# Side-chain requirements of an antibody interface with a DUF493 protein

A binder to this site on the DUF493 domain-containing protein of *Ceratopteris richardii* faced a mixed chemical problem. Helices presented leucine, isoleucine and methionine among charged residues, so covering the nonpolar surface also meant accommodating groups that are costly to remove from water.

Target sequence: MANGVDRSVEIIEGPEPGYFEVHVRCPKRPTVVELVIIAVERMSSRLYSLNLSMEPSISLSVVAKKAEGRTSEDLAILHDMLKALIDVP

Starting antibody Fv: VH: QVQLQESGAGLVKPSETLSLTCGVAGGSISSHAWSWIRQPPGKGLEWIGEINKYRTTLYNPSLKSRVTISVDTSKSQFSLKLSSVTAADTAVYYCARLNMEGGRTDYYDYWGQGTLVTVSS VL: DIQMTQSPSILSASVGDRVTITCRASQSIYKFLAWYQQKPGKAPTLVIYDASTLASGVPSRFSGTESGTEFTLTISSLQPDDFATYYCQQDYFPPVTFGQGTKLEIK

Backbone model:
């Protein structure tokens, strides 16, 4: 168990229909912010906010609206994708 | 109805920069993500990279230090620059639009006709 | 990188035949798999997306299936217009990758 290493992905739907939030925490790594943004954008018709903190590690929060036809199952897939992305050492 | 068309020099000298532009007609460039994909003669397709509507770029790691993709919304164009080319970069270059409808954005729904770029060596 | 391995590389068949083309991903890609058809001198065109959903305007003789990391494109009764090269493509995890292609030829 690595103390101080914070790797997490959380996706929260709502409260408005179709809206969701993505919260990612991970160590700094080249291109990780871009990968997360593109992965979220591919599930979304629009990104409404993006809050990024780089110190002491990456903390990224995105508020978005699901693209037409996306479901909660798709967001579960996004979670798996983001988890795999941030689990890379 | 969206139409994409590649343009640029068809012959590039080794070590120089390949530069292509994709013109987008019949749609809004700012509402979609856009990609460059290439195909060496007689070979398969290779993804070069993409730019999304927020100007975030992602490049194939095999090309990463040599690739720049950019958008000019006022001209309804997006561009590819590939530096330090060799004969291995000879290919047909396609621009393509990532689908943003129907709940999936994991395929390309419009492609340009392709333009051959030859690297002389 | 997720490798997409197609088989066979070349498939010879006659009009009316049922043909299958296989694409295997090197890891799980869920349903993030598309099939494209490409004729000489032309850009690829979409046949199947989400592994099994037929693209608009594509004849119903085309179908796609998945089992784990193996994806299959089937043409139930081959027509003259179907002779082309077919590519699978994943867009689950970057970089986007394509199979090496399957050339479907007249026997």
């Amino acid at each position: 168990m690595a103390n101080g290493v914070d790797r997490s992905v959380e996706i929260i739907e709502g409260p408005e229909p179709g809206y969701f939030e993505v919260h990612v925490r991970c160590p700094k790594r080249p291109t990780v912010v871009e990968l997360v943004i593109i992965a979220v954008e591919r599930m979304s018709s629009r990104l409404y906010s993006l809050n990024l903190s780089m110190e002491p590690s990456i903390s990224l929060s995105v508020v978005a609206k699901k693209a037409e036809g996306r479901t909660s199952e798709d967001l579960a897939i996004l979670h798996d994708m983001l988890k795999a992305l941030i689990d890379v050492p | 109805q969206v139409q994409l068309q590649e343009s640029g020099a068809g012959l590039v000298k080794p070590s120089e920069t390949l530069s292509l532009t994709c013109g987008v007609a019949g749609g809004s460039i700012s509402s979609h993500a856009w990609s460059w994909i290439r195909q060496p003669p007689g070979k398969g397709l290779e993804w070069i990279g993409e730019i999304n509507k927020y100007r975030t770029t992602l490049y194939n790691p095999s090309l990463k230090s040599r690739v720049t993709i950019s958008v000019d919304t006022s001209k309804s164009q997006f561009s590819l620059k590939l530096s330090s080319v060799t004969a291995a970069d000879t290919a047909v270059y396609y621009c393509a639009r990532l689908n943003m409808e129907g709940g999936r954005t994991d395929y390309y729904d419009y492609w340009g006709q392709g333009t051959l770029v030859t690297v002389s060596s | 990188d997720i490798q997409m391995t197609q088989s066979p590389s070349i498939l010879s068949a006659s009009v009316g035949d049922r043909v299958t083309i296989t694409c295997r991903a090197s890891q799980s890609i869920y349903k993030f798999l598309a099939w494209y058809q490409q004729k000489p001198g032309k850009a690829p065109t979409l046949v199947i997306y989400d592994a099994s959903t037929l693209a608009s305007g594509v004849p119903s003789r085309f179908s796609g299936t998945e089992s784990g990391t193996e994806f299959t494109l089937t043409i139930s009764s081959l027509q003259p217009d179907d002779f082309a090269t077919y590519y699978c493509q994943q867009d689950y995890f970057p970089p986007v990758t394509f199979g090496q292609g399957t050339k479907l030829e007249i026997k």

Residues were numbered sequentially along each chain rather than by an antibody convention. Each trial modified the best design so far, termed the reference, and was compared with it. All structures and outcomes were computed predictions, not measurements, and real binding may differ.

## CDR-H3 and the light-chain aromatic residues

Introduced into the starting binder, heavy-chain p.Gly103Glu was a predicted setback for binding. The glycine in CDR-H3 had formed a backbone-to-backbone hydrogen bond with target Glu68, whereas the glutamate could not be placed reliably. Repulsion between the acidic side chains was plausible but remained conjecture.

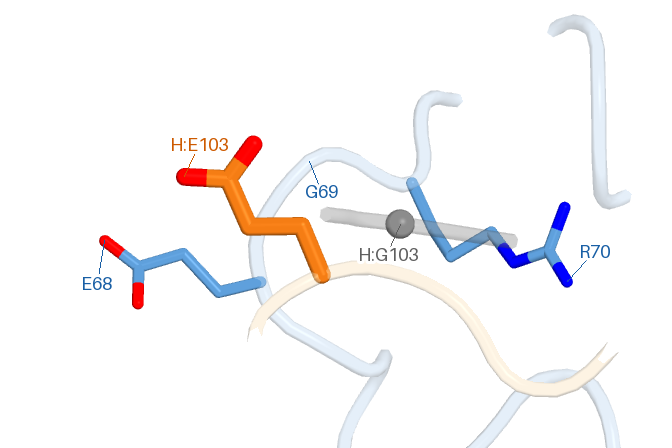
Heavy-chain p.Gly103Glu, with the old residue in gray, the new side chain in orange, and target Glu68, Gly69 and Arg70 in blue. Here and below, any dashes link polar atoms that lie close in one sampled model; the text counts only contacts that most of the models share.

When light-chain p.Phe93Leu was introduced, the modelled complex was much tighter, and this variant became the reference. The CDR-L3 leucine retained the ring's contacts with target Met81 and Leu85 and added Ala84, while light-chain Pro94 also reached target Leu85. A smaller, branched hydrophobe probably fitted this helical surface more closely.

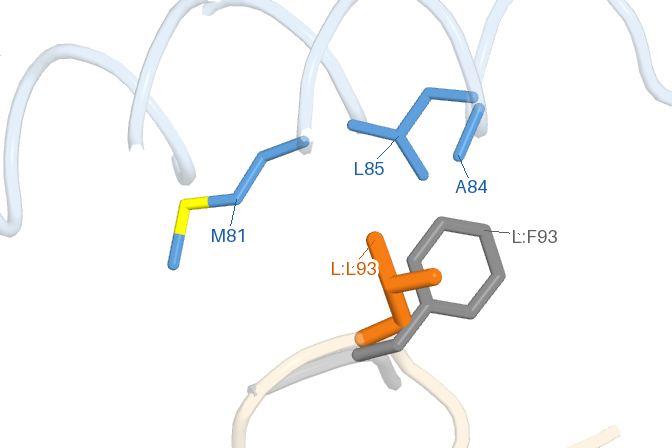
Light-chain p.Phe93Leu beside target Met81, Ala84 and Leu85.

Light-chain p.Phe32Trp was assessed next; the binder was predicted to perform like the reference, which was kept. In CDR-L1, the larger ring retained target Met81 but exchanged Ile77 for Met43, and light-chain Asp91 gained a backbone hydrogen bond to target Arg42. The gains and losses apparently balanced.

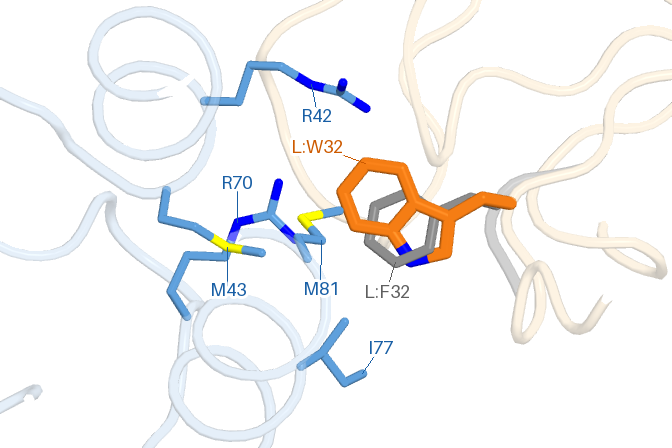
Light-chain p.Phe32Trp among target Arg42, Met43, Ile77 and Met81.

Grafting heavy-chain p.Asp106Pro onto the reference improved its predicted grip, and the mutation was carried forward. The aspartate had rested against target Arg42, which the proline only grazed, so contacts did not explain the gain. Proline restricts the backbone and may have favored a suitable CDR-H3 conformation.

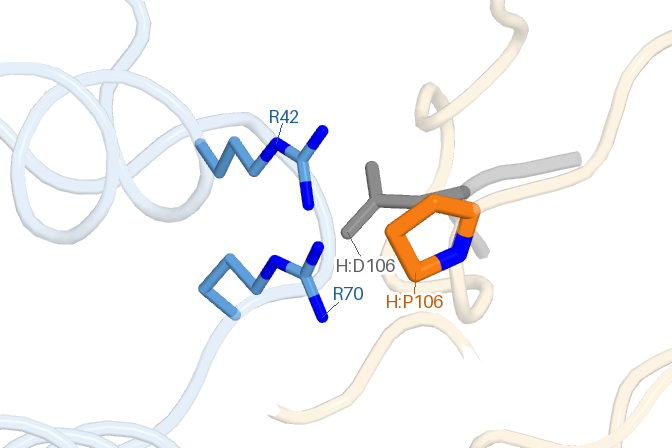
Heavy-chain p.Asp106Pro near target Arg42 and Arg70.

Against this reference, heavy-chain p.Gly103Trp with p.Pro106Met gave weaker predicted binding. The tryptophan lay against target Gly69 but lost the backbone bond to Glu68, and the methionine engaged target Arg42 more fully than proline had. Heavy-chain Arg104 exchanged its backbone bond to target Arg70 for salt bridges with Glu73 and Asp74. Lost proline rigidity may have outweighed these additions, although neither mutation was tested alone.

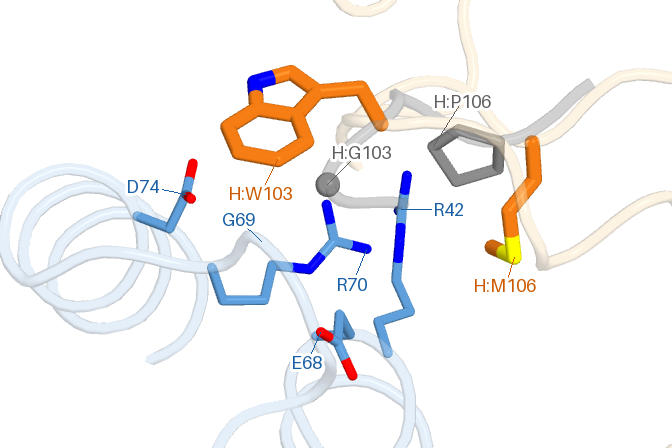
Heavy-chain p.Gly103Trp and p.Pro106Met with target Arg42, Glu68, Gly69 and Arg70.

## The charged center and its surrounding loops

In CDR-H2, heavy-chain p.Glu50Arg was a setback for modelled binding. The glutamate had contacted target Ile38 and formed a salt bridge with Arg42. Arginine gave up both interactions and placed a positive charge beside target Arg42, making repulsion in place of attraction the likely cause.

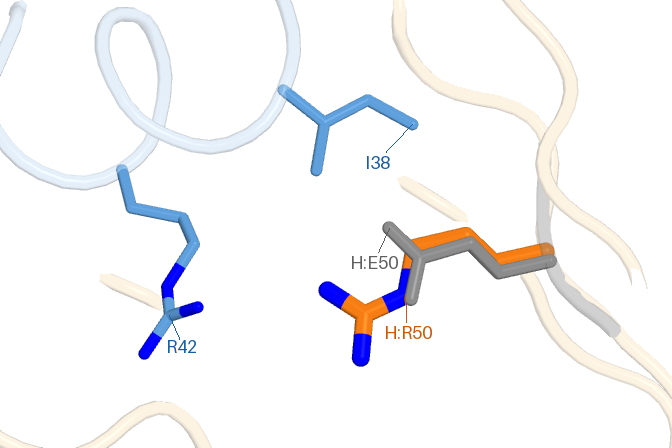
Heavy-chain p.Glu50Arg beside target Ile38 and Arg42.

When heavy-chain p.Thr56Asn and p.Gly102Tyr were introduced together, the predicted complex was far weaker. The CDR-H2 threonine had covered target Glu34, Ile37 and Ile38, while the CDR-H3 glycine had skimmed target Glu68 and Gly69. Neither replacement had a dependable modelled position, leaving the mechanism and each mutation's share unresolved.

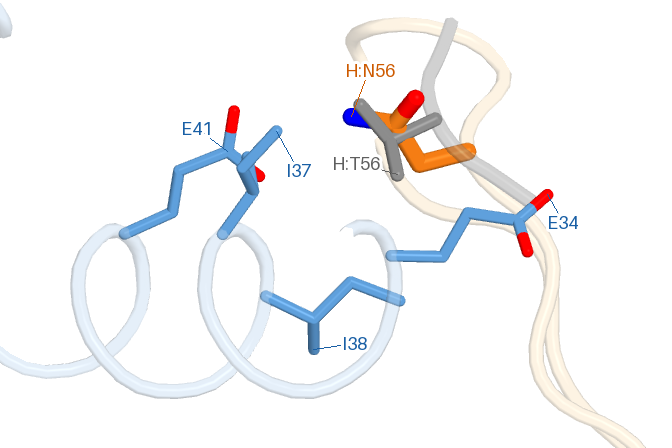
Heavy-chain p.Thr56Asn with target Glu34, Ile37, Ile38 and Glu41.

The next trial assessed light-chain p.Tyr92Phe with p.Pro94Ser in CDR-L3; the binder was predicted to fall far short of the reference. Phenylalanine preserved the tyrosine's contact with target Met81. Serine, however, lost the proline's contact with target Leu85 and scarcely reached Leu35. Reduced nonpolar packing was a reasonable explanation, but a cost from removing the tyrosine hydroxyl could not be excluded.

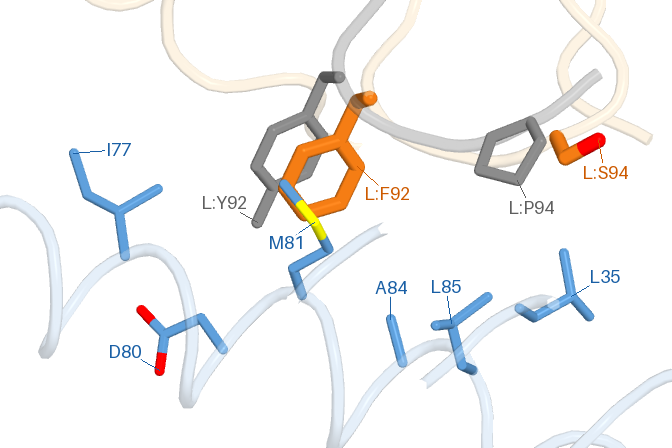
Light-chain p.Tyr92Phe and p.Pro94Ser with target Leu35, Ile77, Met81 and Leu85.

Grafting light-chain p.Tyr30Val onto the reference left its expected grip essentially unchanged, and the mutation was not adopted. The CDR-L1 tyrosine had lain across target Ile77 and Asp80, hydrogen bonding to the latter, whereas valine merely brushed Ile77. Those interactions seemed to contribute little, perhaps because water could satisfy the aspartate equally well.

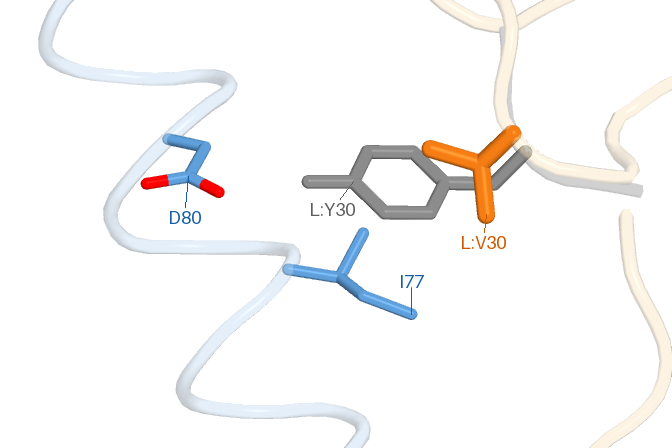
Light-chain p.Tyr30Val near target Ile77 and Asp80.

Compared with the reference, heavy-chain p.Leu58Ile with p.Gly103Trp was equivalent in predicted binding, and neither was retained. In CDR-H2, isoleucine kept the leucine's contacts with target Leu35 and Ile38 and added Glu34. The tryptophan met target Gly69 while preserving the backbone bonds to Glu68 and Arg70. Glycine therefore appeared dispensable at heavy-chain position 103, at least in this pairing.

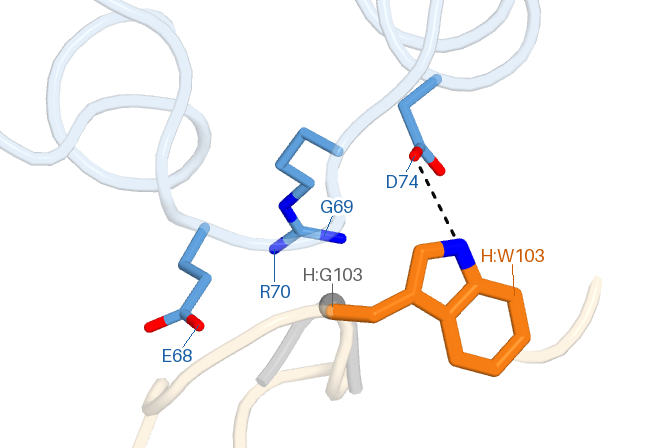
Heavy-chain p.Gly103Trp beside target Glu68, Gly69, Arg70 and Asp74.

## The helical faces of the target

Introduced alone, heavy-chain p.Leu58Asp was a large setback for predicted binding. The leucine's packing against target Leu35 and Ile38 dwindled to marginal contact, and heavy-chain Glu50 and Thr56 lost their respective contacts with target Ile38 and Ile37. Unlike isoleucine, a short, charged side chain seemed poorly suited to covering this nonpolar patch.

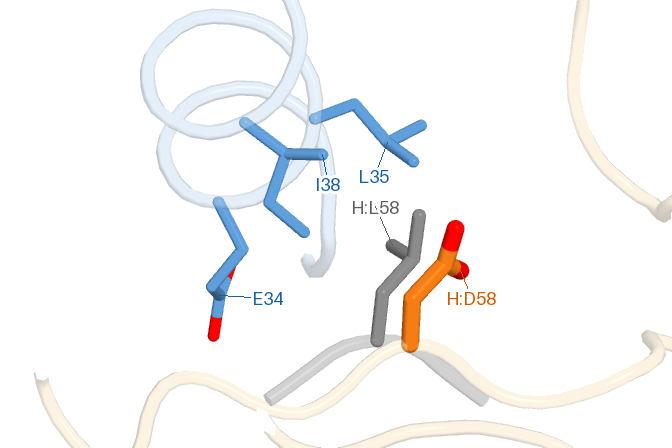
Heavy-chain p.Leu58Asp with target Glu34, Leu35 and Ile38.

When light-chain p.Phe32Val was introduced, the computed complex was much weaker. Phenylalanine had spanned target Ile77 and Met81, but valine made no persistent contact, and the backbone bond between heavy-chain Gly103 and target Glu68 also disappeared. Given the tolerance of tryptophan, this position appeared to need reach as well as hydrophobicity.

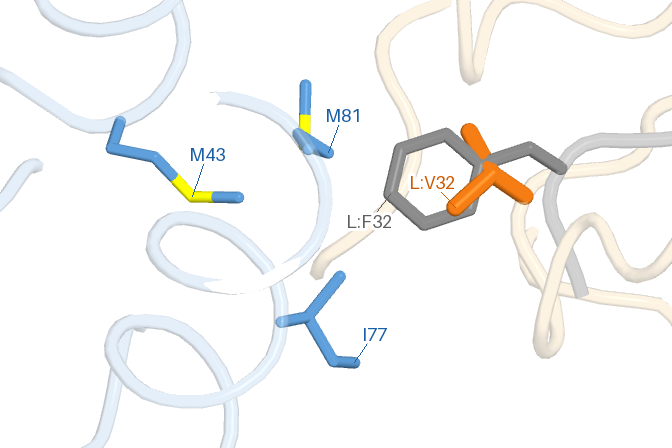
Light-chain p.Phe32Val with target Met43, Ile77 and Met81.

On assessment of heavy-chain p.Asn52Lys, the binder was predicted to underperform the reference by a wide margin. The CDR-H2 asparagine had only lightly touched target Ile38 and Glu41. Lysine pressed against target Ile38 but brought its charge near Arg42, while heavy-chain Tyr54 lost its packing and hydrogen bond with target Leu47. Repulsion and added length may have disturbed the surrounding loop.

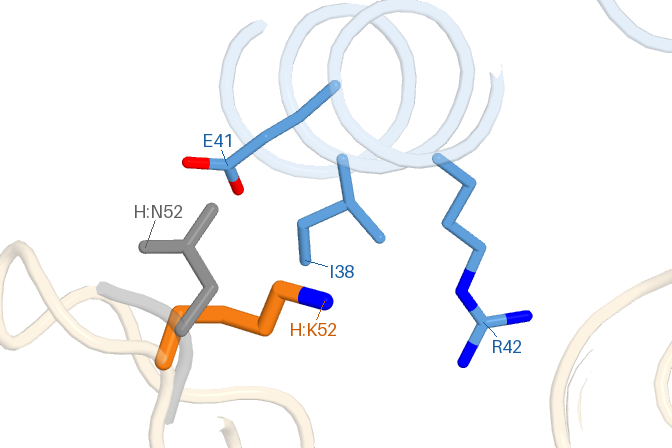
Heavy-chain p.Asn52Lys near target Ile38, Glu41 and Arg42.

Grafting light-chain p.Phe32Leu and p.Asp91Trp onto the reference loosened its modelled grip. Leucine made only glancing contact with target Ile77 and Met81, which the ring had covered, and the CDR-L3 tryptophan replaced a salt bridge to target Arg42 with packing. Either the shorter reach or the lost charge pairing could have been responsible.

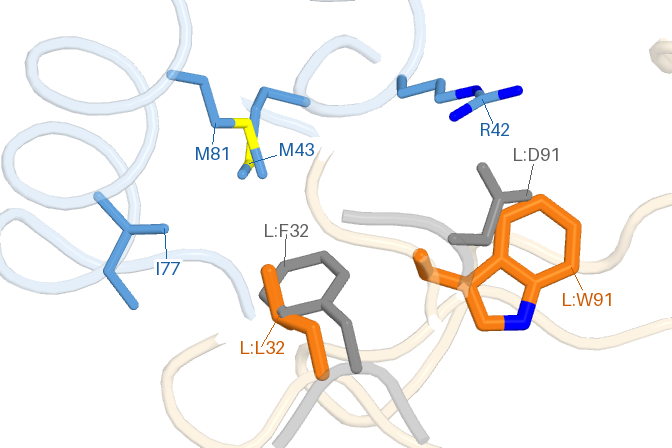
Light-chain p.Phe32Leu and p.Asp91Trp among target Arg42, Met43, Ile77 and Met81.

Relative to the reference, light-chain p.Pro94Phe gave far weaker predicted binding. The ring kept the proline's contact with target Leu35 but left Leu85 for Ile38 and Arg42, and heavy-chain Glu50 lost contact with target Ile38. Together with the serine-containing variant, this suggested that proline's compact shape or backbone constraint suited the position between the helices.

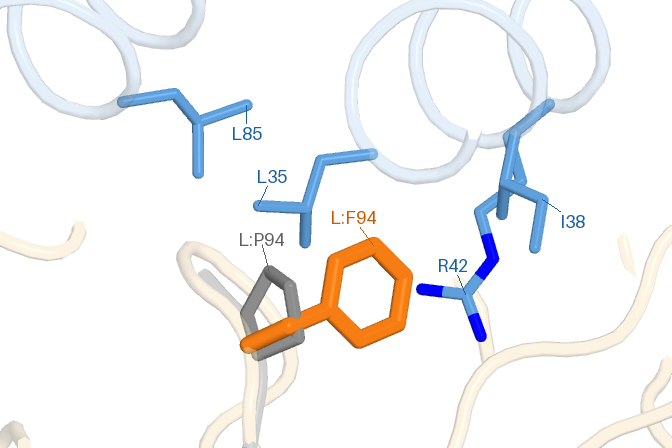
Light-chain p.Pro94Phe with target Leu35, Ile38, Arg42 and Leu85.

Introduced together, heavy-chain p.Ala33Ser and light-chain p.Phe32Trp were a predicted improvement for binding, and both entered the reference. The CDR-H1 serine just reached target Glu41, where alanine had made no lasting contact. Tryptophan retained target Ile77 and Met81 while adding Arg42 and Met43, and light-chain Tyr92 regained target Ile77. Because tryptophan alone had been neutral in an earlier reference, the gain may have come from the serine or from the combination, possibly aided by heavy-chain Pro106.

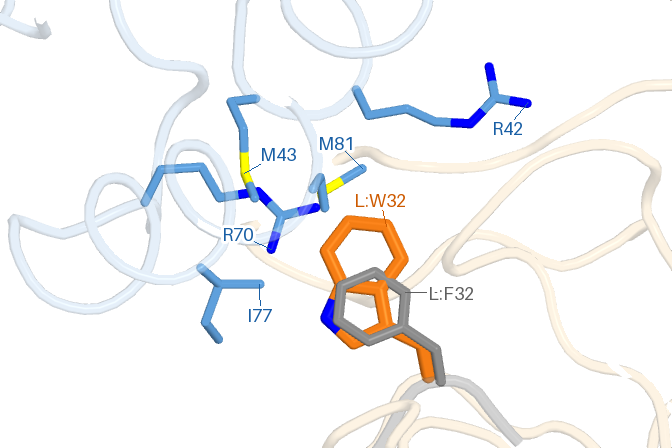
Light-chain p.Phe32Trp with target Arg42, Met43, Arg70, Ile77 and Met81.

When heavy-chain p.Thr56Ala and p.Leu58Asp were introduced, the complex was predicted to be weaker. Alanine preserved the threonine's contacts with target Glu34, Ile37 and Ile38, whereas aspartate kept target Leu35 but lost Ile38. Heavy-chain Thr57 gained hydrogen bonding to target Glu34, and heavy-chain Asn52 lost its bond to target Glu41. The result was consistent with the earlier penalty for aspartate alone, although the alanine's effect was not isolated.

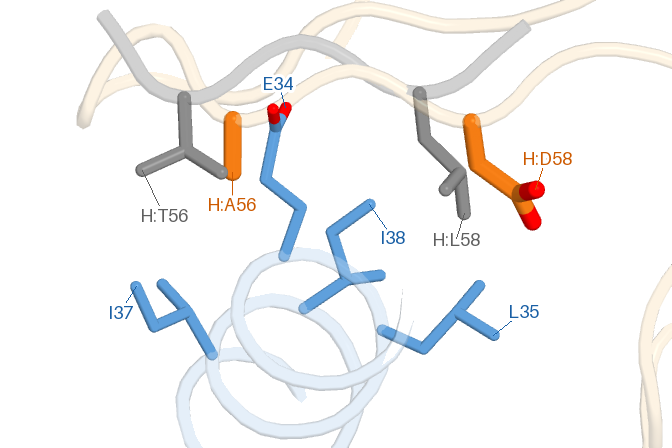
Heavy-chain p.Thr56Ala and p.Leu58Asp beside target Glu34, Leu35, Ile37 and Ile38.

## The interface as a whole

The best design combined heavy-chain p.Ala33Ser and p.Asp106Pro with light-chain p.Phe32Trp and p.Phe93Leu. Its interface was modelled with confidence, and its predicted binding was far better than that of the starting antibody.

Final sequence: VH: QVQLQESGAGLVKPSETLSLTCGVAGGSISSHSWSWIRQPPGKGLEWIGEINKYRTTLYNPSLKSRVTISVDTSKSQFSLKLSSVTAADTAVYYCARLNMEGGRTPYYDYWGQGTLVTVSS VL: DIQMTQSPSILSASVGDRVTITCRASQSIYKWLAWYQQKPGKAPTLVIYDASTLASGVPSRFSGTESGTEFTLTISSLQPDDFATYYCQQDYLPPVTFGQGTKLEIK

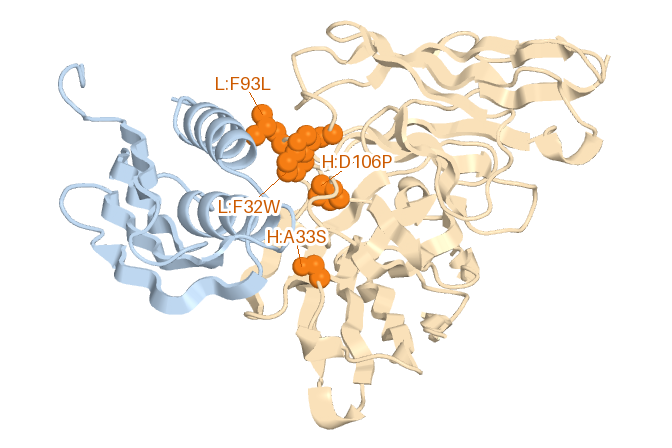
The whole final complex, with the target in pale blue, the binder in pale orange and the side chains that differ from the start as orange spheres.

The predictions favored a binder that paired target Arg42 with acidic residues and covered the neighboring helices with well-fitted nonpolar groups. Heavy-chain Glu50 and light-chain Asp91 supplied the salt bridges. Packing was best served by leucine, or probably isoleucine, at heavy-chain position 58, and by a large aromatic ring at light-chain position 32, leucine at 93 and proline at 94. Proline was also preferred at heavy-chain position 106, while heavy-chain Ser33 and light-chain Trp32 were favored as a pair. Heavy-chain Asn52, Tyr54 and Gly103 added hydrogen bonds to target Glu41, Leu47 and Glu68, respectively, whereas the bond from light-chain Tyr30 appeared expendable.

The predictions disfavored positive charge at heavy-chain positions 50 and 52, acidic residues at heavy-chain positions 58 and 103, a small side chain at light-chain position 32 and a bulky ring at light-chain position 94. Matching local shape and charge was a better guide to predicted binding than simply adding contacts.